The starting design is an 80-residue minibinder that lays two helices against a bacterial oxidative damage protection protein.

Target sequence: MRMVQCSKHGRELPGLEKPPFPGVAGEQIFKNVSAQAWFEWWDGMQIKVLNEYRLNMGNAKDYQILFDEMMRFLKLPEVKVV

Starting design: SEKEDKAEEVMMEIAEKMIQFLFARFRKLIAEAKAAGGKKGARAVRTNTTRLNTLQQQHRQHQRNQRKFLKRVAAKKAAQ

Here is the predicted structure of the unmutated complex.
Amino acid sequence: MRMVQCSKHGRELPGLEKPPFPGVAGEQIFKNVSAQAWFEWWDGMQIKVLNEYRLNMGNAKDYQILFDEMMRFLKLPEVKVV
Amino acid sequence: SEKEDKAEEVMMEIAEKMIQFLFARFRKLIAEAKAAGGKKGARAVRTNTTRLNTLQQQHRQHQRNQRKFLKRVAAKKAAQ
């Protein structure tokens, strides 16, 4: 079982088996975010963000807003996409 | 620059994964609402069908964005 010091929950928890996407942000999530925190974002919080901010998935500007909110939720706000 | 192009590529990949997850979720909610039936079921079918249709339109725009991006990258390589 691969363990990480989870940035979100502040303790050692099981990590993801692979980065969720490529780039620096994907690697940082792989290194620093537990599987639990990742799926809390992926399965839960990201949909709330889409609804609250009324984001349009066809709008490239809105991709950046979604990314920024993801990194804020995971407590990695200084991490860039690449 | 290559870094900016990579960032755009990664952002579009994240968006595609999100869109595919939402398609699956709305379809599942529609199926569950049909199985439940009644007034609440009918309302949930309408709500999630509307969400699915909106997402389909957004996905078409996203696919256009991806094609435009790939053309820009190809044009840069051809000019080199």

Binding effects described here, like the structures, are calculated and have not been measured. The binder's first helix runs from the target's Val81, Val82 and Pro22, across Tyr63 and Phe67, to a helical patch formed by Trp42, Ile47 and Leu50. Its second helix meets the target's Asn56–Gly58 loop and Tyr63. Each mutant is built on the best design so far, called the template, and compared with it.

Ile19→Asp/His62→Trp is computed to be highly unfavorable. In the template, binder Ile19 rests on target Met57, and binder His62 packs against and hydrogen-bonds to target Tyr63. The mutant has no reliable pose. A charge beside methionine or an oversized ring could be responsible, but the two swaps cannot be separated.

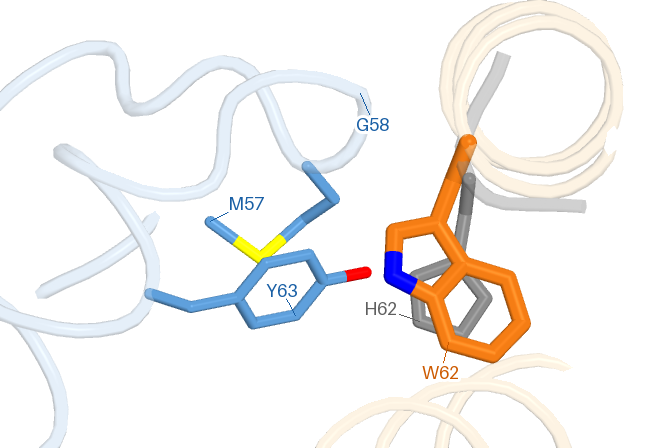
His62→Trp near target Met57, Gly58 and Tyr63, with the old side chain gray, the new one orange and target residues blue. In every panel, a dashed line is a polar contact in that particular model; the text follows the consensus of the predictions, so the two can differ.

With Val10→Leu/His62→Phe, the modelled interface improves greatly. Leu10 keeps valine's partners, target Pro22 and Val81, while Phe62 gives up the hydrogen bond to target Tyr63 but still packs against it. Nearby contacts shift: binder Ile14 gains target Phe67, for example, and binder Met18 loses target Gln46. Better nonpolar packing is a plausible cause, though neither swap can claim the credit alone. This mutant becomes the template.

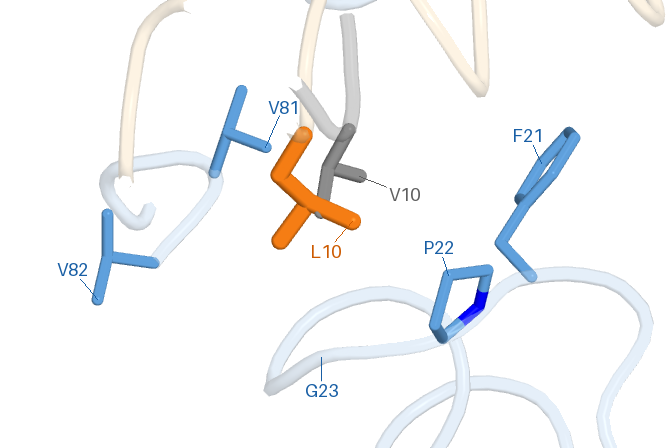
Val10→Leu with target Phe21, Pro22, Val81 and Val82.

Ala15→Val is predicted to impair binding severely. Valine touches target Tyr63 just as alanine does, but binder Lys17 loses target Phe21 and binder Arg51 loses target Asn51. A side chain branched at its β-carbon suits a helix less well and may also nudge the binder out of position.

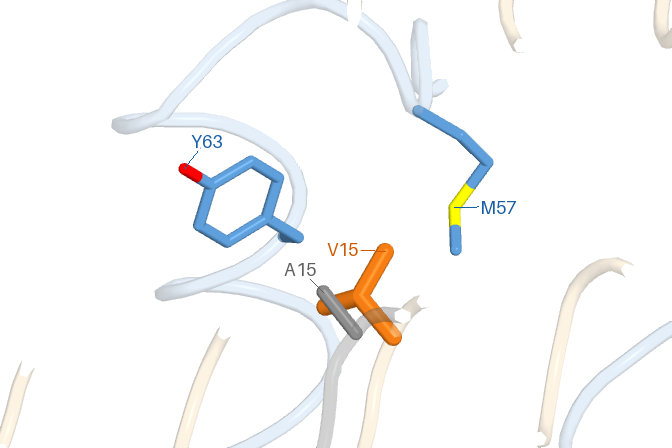
Ala15→Val with target Met57 and Tyr63.

The modelled interface deteriorates sharply with Ala15→Ile/Phe21→Ile, and no dependable pose emerges. The mutant puts another branched residue where alanine meets target Tyr63, and removes the binder ring that lies on target Trp42 and Asp43. Given the valine result, position 15 might be enough to explain the loss.

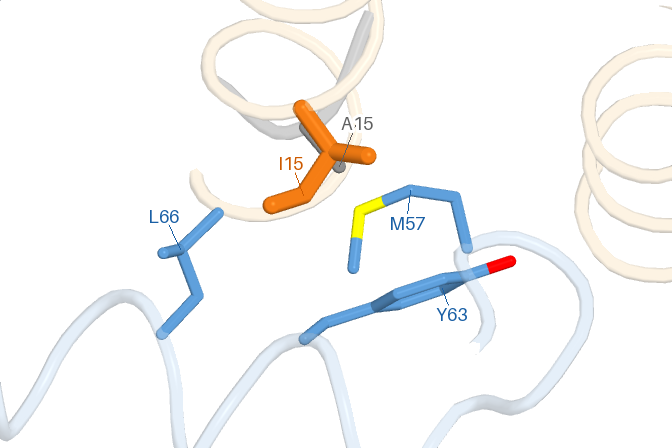
Ala15→Ile with target Met57, Tyr63 and Leu66.

Ala15→Ile/Gln58→Ile is also computed to be very unfavorable, leaving the binder's placement uncertain. In the template, binder Gln58 packs on target Asn56 and hydrogen-bonds to the backbone of target Met57. An isoleucine side chain cannot make that bond, but with position 15 changed too, its cost is unknown.

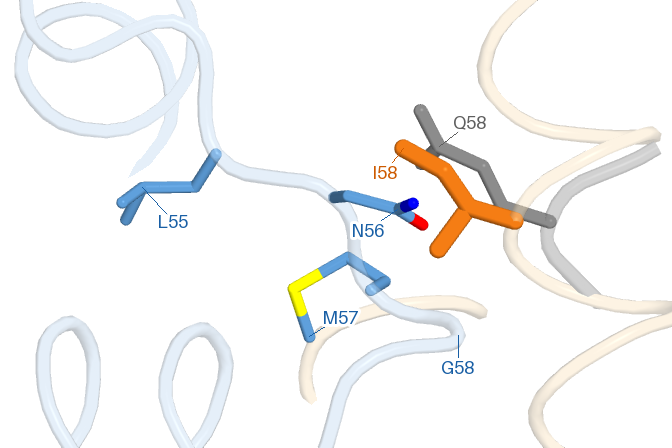
Gln58→Ile laid onto the earlier design's pose, with target Asn56, Met57 and Gly58.

For Phe62→Met, the prediction is a large loss of binding. Methionine keeps the contact with target Tyr63 and adds target Met57, yet binder Leu55 comes away from Met57 and binder Arg51 from target Asn51. A flat, rigid ring may seat the second helix better than a flexible chain does.

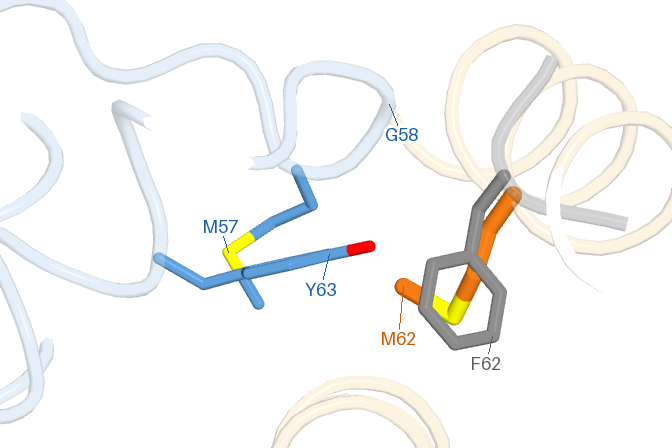
Phe62→Met with target Met57, Gly58 and Tyr63.

Leu10→Ile/Leu55→Glu makes the modelled interface deteriorate badly, and no trustworthy pose is found. The template uses Leu10 against target Pro22 and Val81, and Leu55 against target Met57. Isoleucine changes the shape of the former contact, while glutamate brings charge to the latter. The charge looks the harsher change, but the pair does not show which matters.

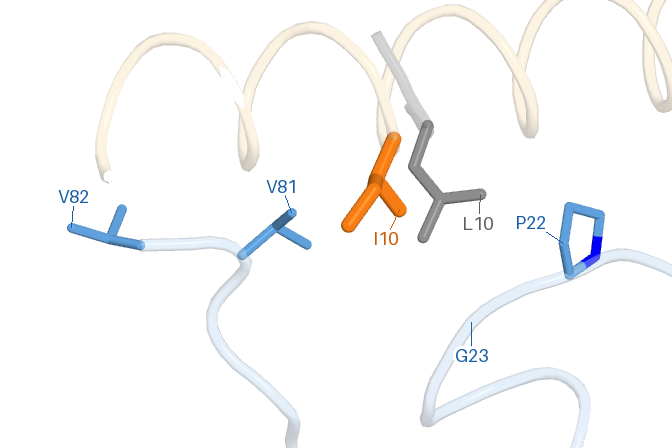
Leu10→Ile with target Pro22, Val81 and Val82.

Leu22→Tyr is predicted to impair binding greatly. Binder Leu22 lies against target Ile47 and Leu50, whereas the mutant cannot be placed with any certainty. Tyrosine's long ring and polar tip probably do not fit this nonpolar site.

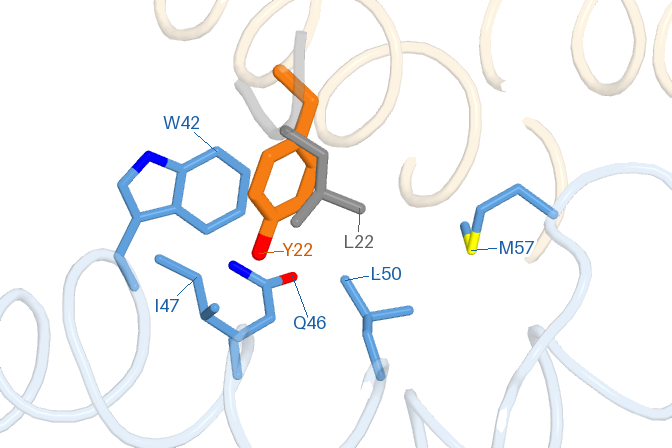
Leu22→Tyr with target Trp42, Ile47, Leu50 and Met57.

Ala15→Ser is computed to be strongly unfavorable. The template's methyl group touches target Tyr63, and adding a hydroxyl leaves no settled pose. Serine is small, so bulk cannot be the whole story here. The site seems to need a residue that is at once small, nonpolar and comfortable in a helix.

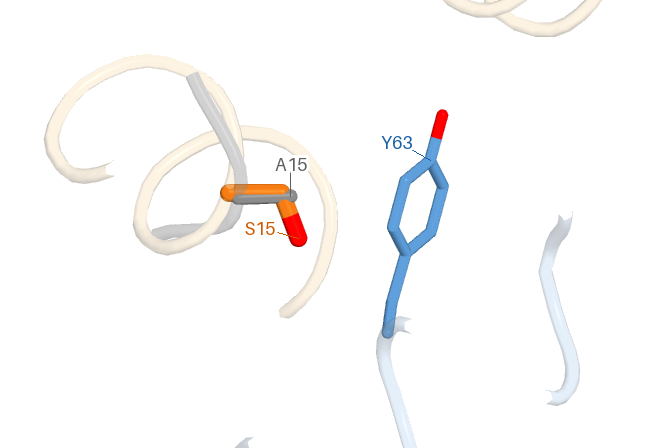
Ala15→Ser with target Tyr63.

Under Met11→Ser/Gln58→Met, the modelled interface deteriorates steeply and the pose becomes unreliable. Binder Met11 spans target Tyr63, Phe67 and Val81, a reach that serine lacks. Methionine at 58, meanwhile, cannot supply glutamine's hydrogen bond to the backbone of target Met57. Either loss could matter.

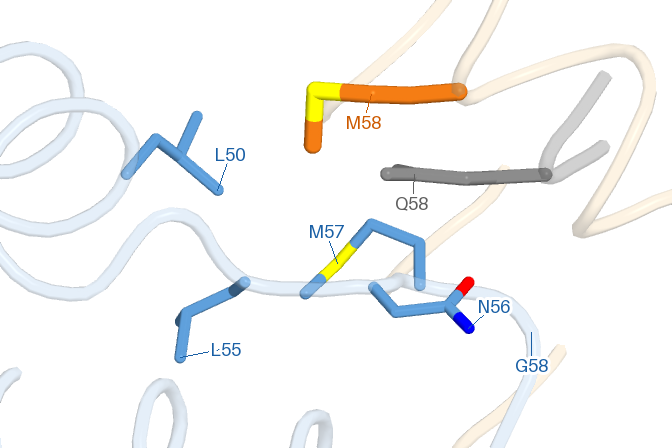
Gln58→Met with target Leu50, Asn56, Met57 and Gly58.

Leu55→Thr is predicted to impair binding heavily. Binder Leu55 covers target Met57, but the shorter, more polar threonine makes no lasting contact with the target, and binder Arg51 loses target Asn51 as well. Together with the earlier glutamate mutant, this suggests that position 55 needs nonpolar reach.

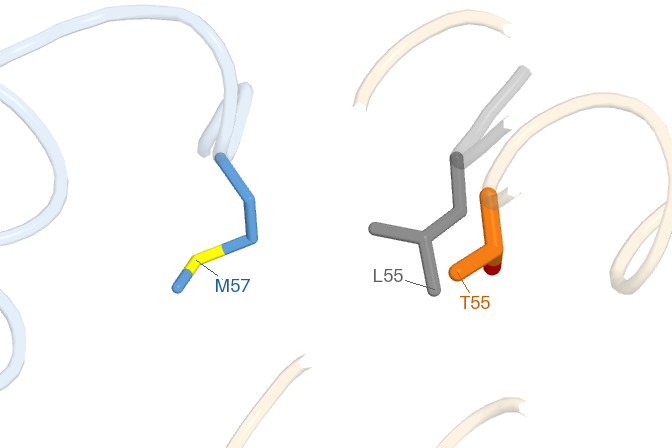
Leu55→Thr with target Met57.

The computation finds Met18→Asn highly unfavorable. Binder Met18 sits among target Trp42, Met57 and Leu66, and without it there is no credible pose. Asparagine is probably too short to fill this hydrophobic hollow, and its amide would give up water for little in return.

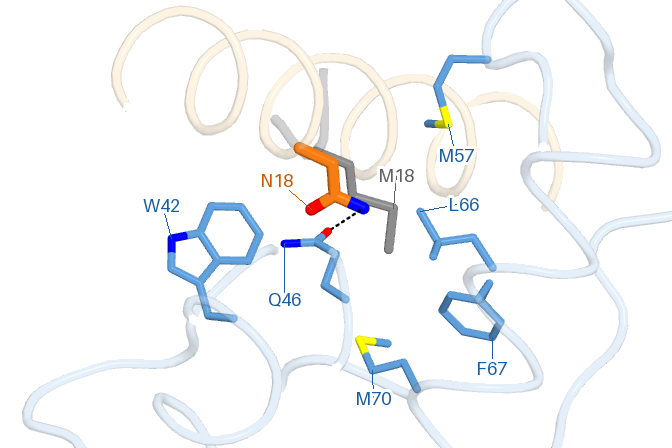
Met18→Asn with target Trp42, Met57, Leu66 and Phe67.

Leu22→Val leaves predicted binding about the same. Valine trades target Ile47 and Leu50 for target Trp42, and the first helix rearranges its contacts: binder Ile14 and Lys17 gain target Pro22, while binder Met18 loses target Met57. The site apparently accommodates a smaller aliphatic residue far more easily than tyrosine. The template keeps leucine.

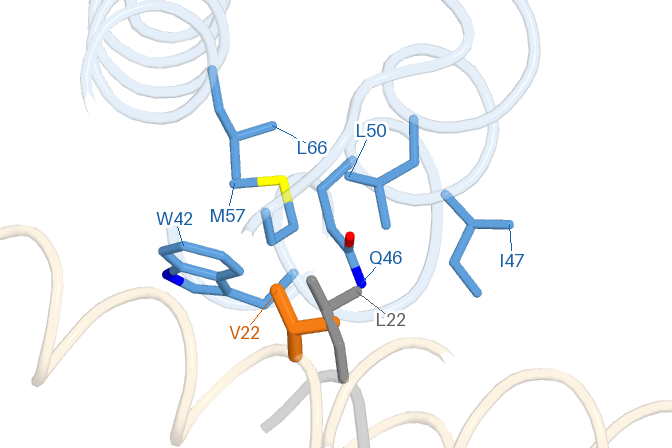
Leu22→Val with target Trp42, Ile47 and Leu50.

Ala7→Gly is computed to be roughly neutral. Alanine rests on target Val82, whereas glycine only grazes target Val81 and Val82. This contact at the edge of the interface seems to contribute little, and the swap is not carried forward.

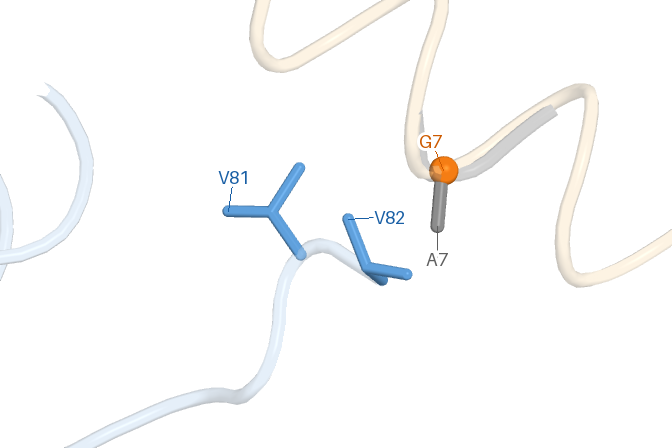
Ala7→Gly with target Val81 and Val82.

With Leu10→Lys/Gln58→His, the modelled interface deteriorates drastically and no convincing pose remains. Lysine brings a charge to the leucine's place by target Pro22 and Val81, and histidine may not reproduce glutamine's bond to the backbone of target Met57. As in the earlier Gln58 mutants, the accompanying swap obscures that position's own effect.

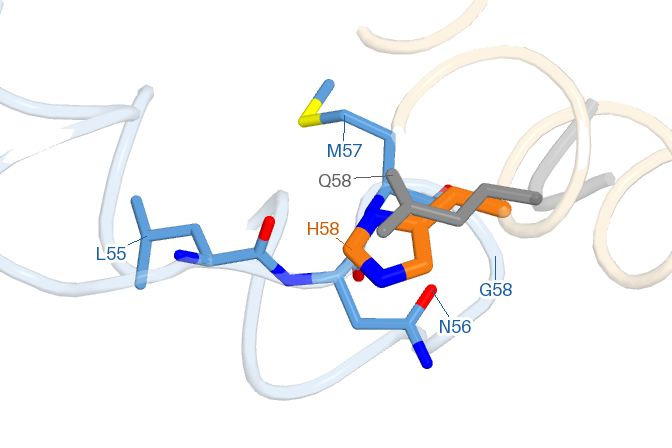
Gln58→His laid onto the earlier design's pose, with target Asn56, Met57 and Gly58.

Asn65→Asp is predicted to impair binding by a wide margin. Binder Asn65 hydrogen-bonds to the backbone of target Gly58, which aspartate hardly reaches, and binder Arg51 loses target Asn51. The two side chains are nearly the same shape, so the likely cause is replacing an amide that can donate a hydrogen bond with a charged group that cannot.

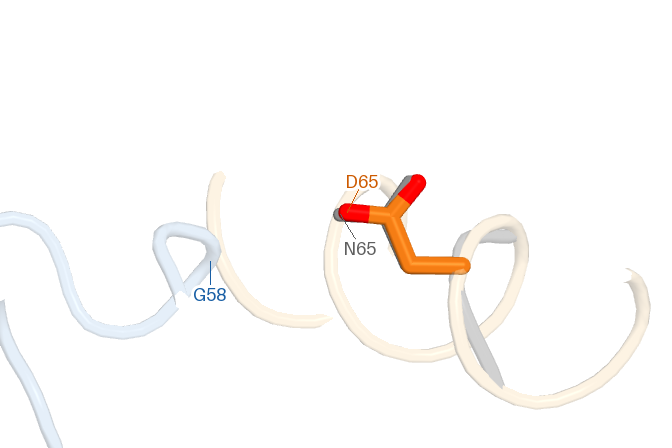
Asn65→Asp with target Gly58.

Met11→Phe/Glu13→Gln is computed to be very unfavorable, with no well-defined pose. Binder Glu13 only brushes target Pro22, so suspicion falls on position 11, although it is not tested alone. A rigid ring may be unable to follow methionine's path among target Tyr63, Phe67 and Val81.

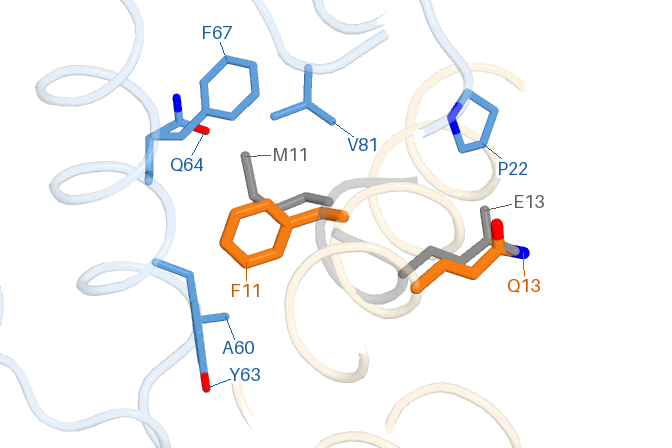
Met11→Phe/Glu13→Gln with target Pro22, Tyr63, Phe67 and Val81.

The modelled interface deteriorates with Ile14→Trp. Tryptophan keeps isoleucine's contacts with target Phe21 and Phe67 and adds target Tyr63, Leu66 and Met70. However, binder Met18 loses target Met57 and Leu66, and binder Lys17 loses target Phe21. The large ring appears to gain its contacts by displacing its neighbors, so touching more of the target need not help.

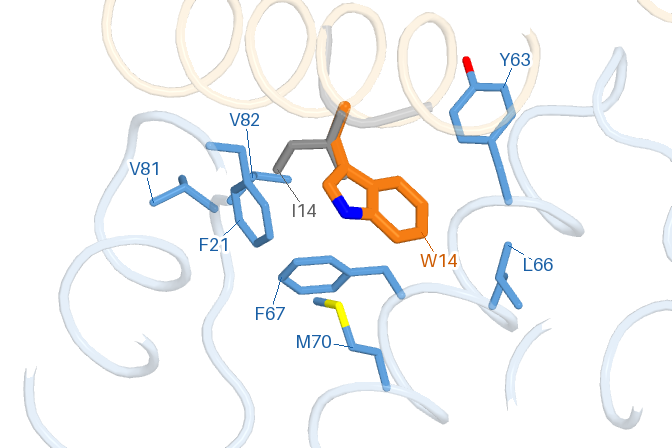
Ile14→Trp with target Phe21, Tyr63, Leu66, Phe67 and Met70.

Phe26→Tyr is predicted to improve binding. In the template, binder Phe26 packs on target Ile47 and Leu50. Tyrosine keeps Ile47, gives up Leu50 and forms a hydrogen bond to target Asn51. The added hydroxyl probably pays off because it finds a polar partner at the rim of the nonpolar patch. This mutant becomes the template.

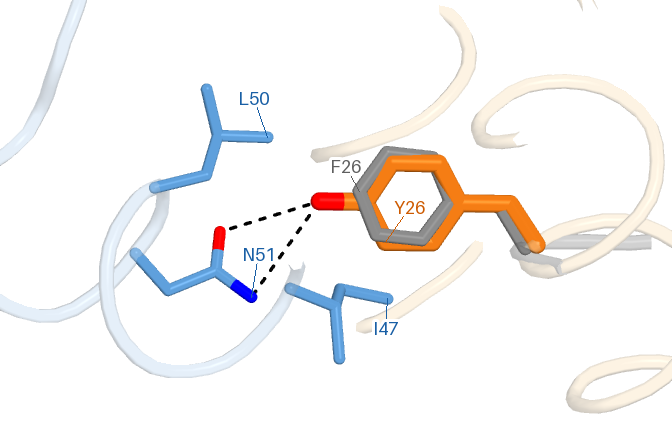
Phe26→Tyr with target Ile47, Leu50 and Asn51.

The best design overall carries Val10→Leu/Phe26→Tyr/His62→Phe. It is computed to be far more favorable than the start, and its interface is modelled with confidence.

Final design: SEKEDKAEELMMEIAEKMIQFLFARYRKLIAEAKAAGGKKGARAVRTNTTRLNTLQQQHRQFQRNQRKFLKRVAAKKAAQ

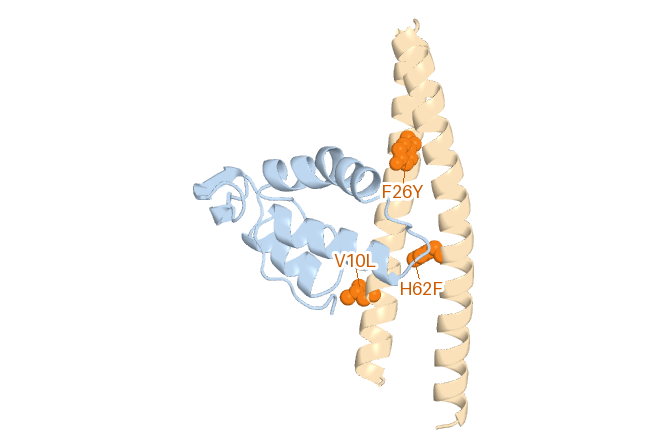
The whole final complex, with the target pale blue, the binder pale orange and the side chains that differ from the start as orange spheres.

For this target, the predictions favor a closely fitted nonpolar face on the binder's first helix. Met18 fills the space among target Trp42, Met57 and Leu66, Ile14 meets target Phe21 and Phe67, and Ala15 leaves just a methyl against target Tyr63. Position 22 takes leucine or valine, while position 7 can lose its side chain at little predicted cost. Leu10, Met11, Ile19 and the binder's Phe21 complete this face, though they are only ever changed in pairs with other swaps.

On the second helix, the predictions favor leucine at 55 over target Met57 and phenylalanine at 62 against target Tyr63. Polar groups do best with a definite partner: binder Asn65 with the backbone of target Gly58, binder Tyr26 with target Asn51 and, less certainly, binder Gln58 with the backbone of target Met57. The changes to avoid, by these calculations, are large rings at 14 or 22, branching or a hydroxyl at 15, short polar residues at 18 or 55, methionine at 62 and aspartate at 65.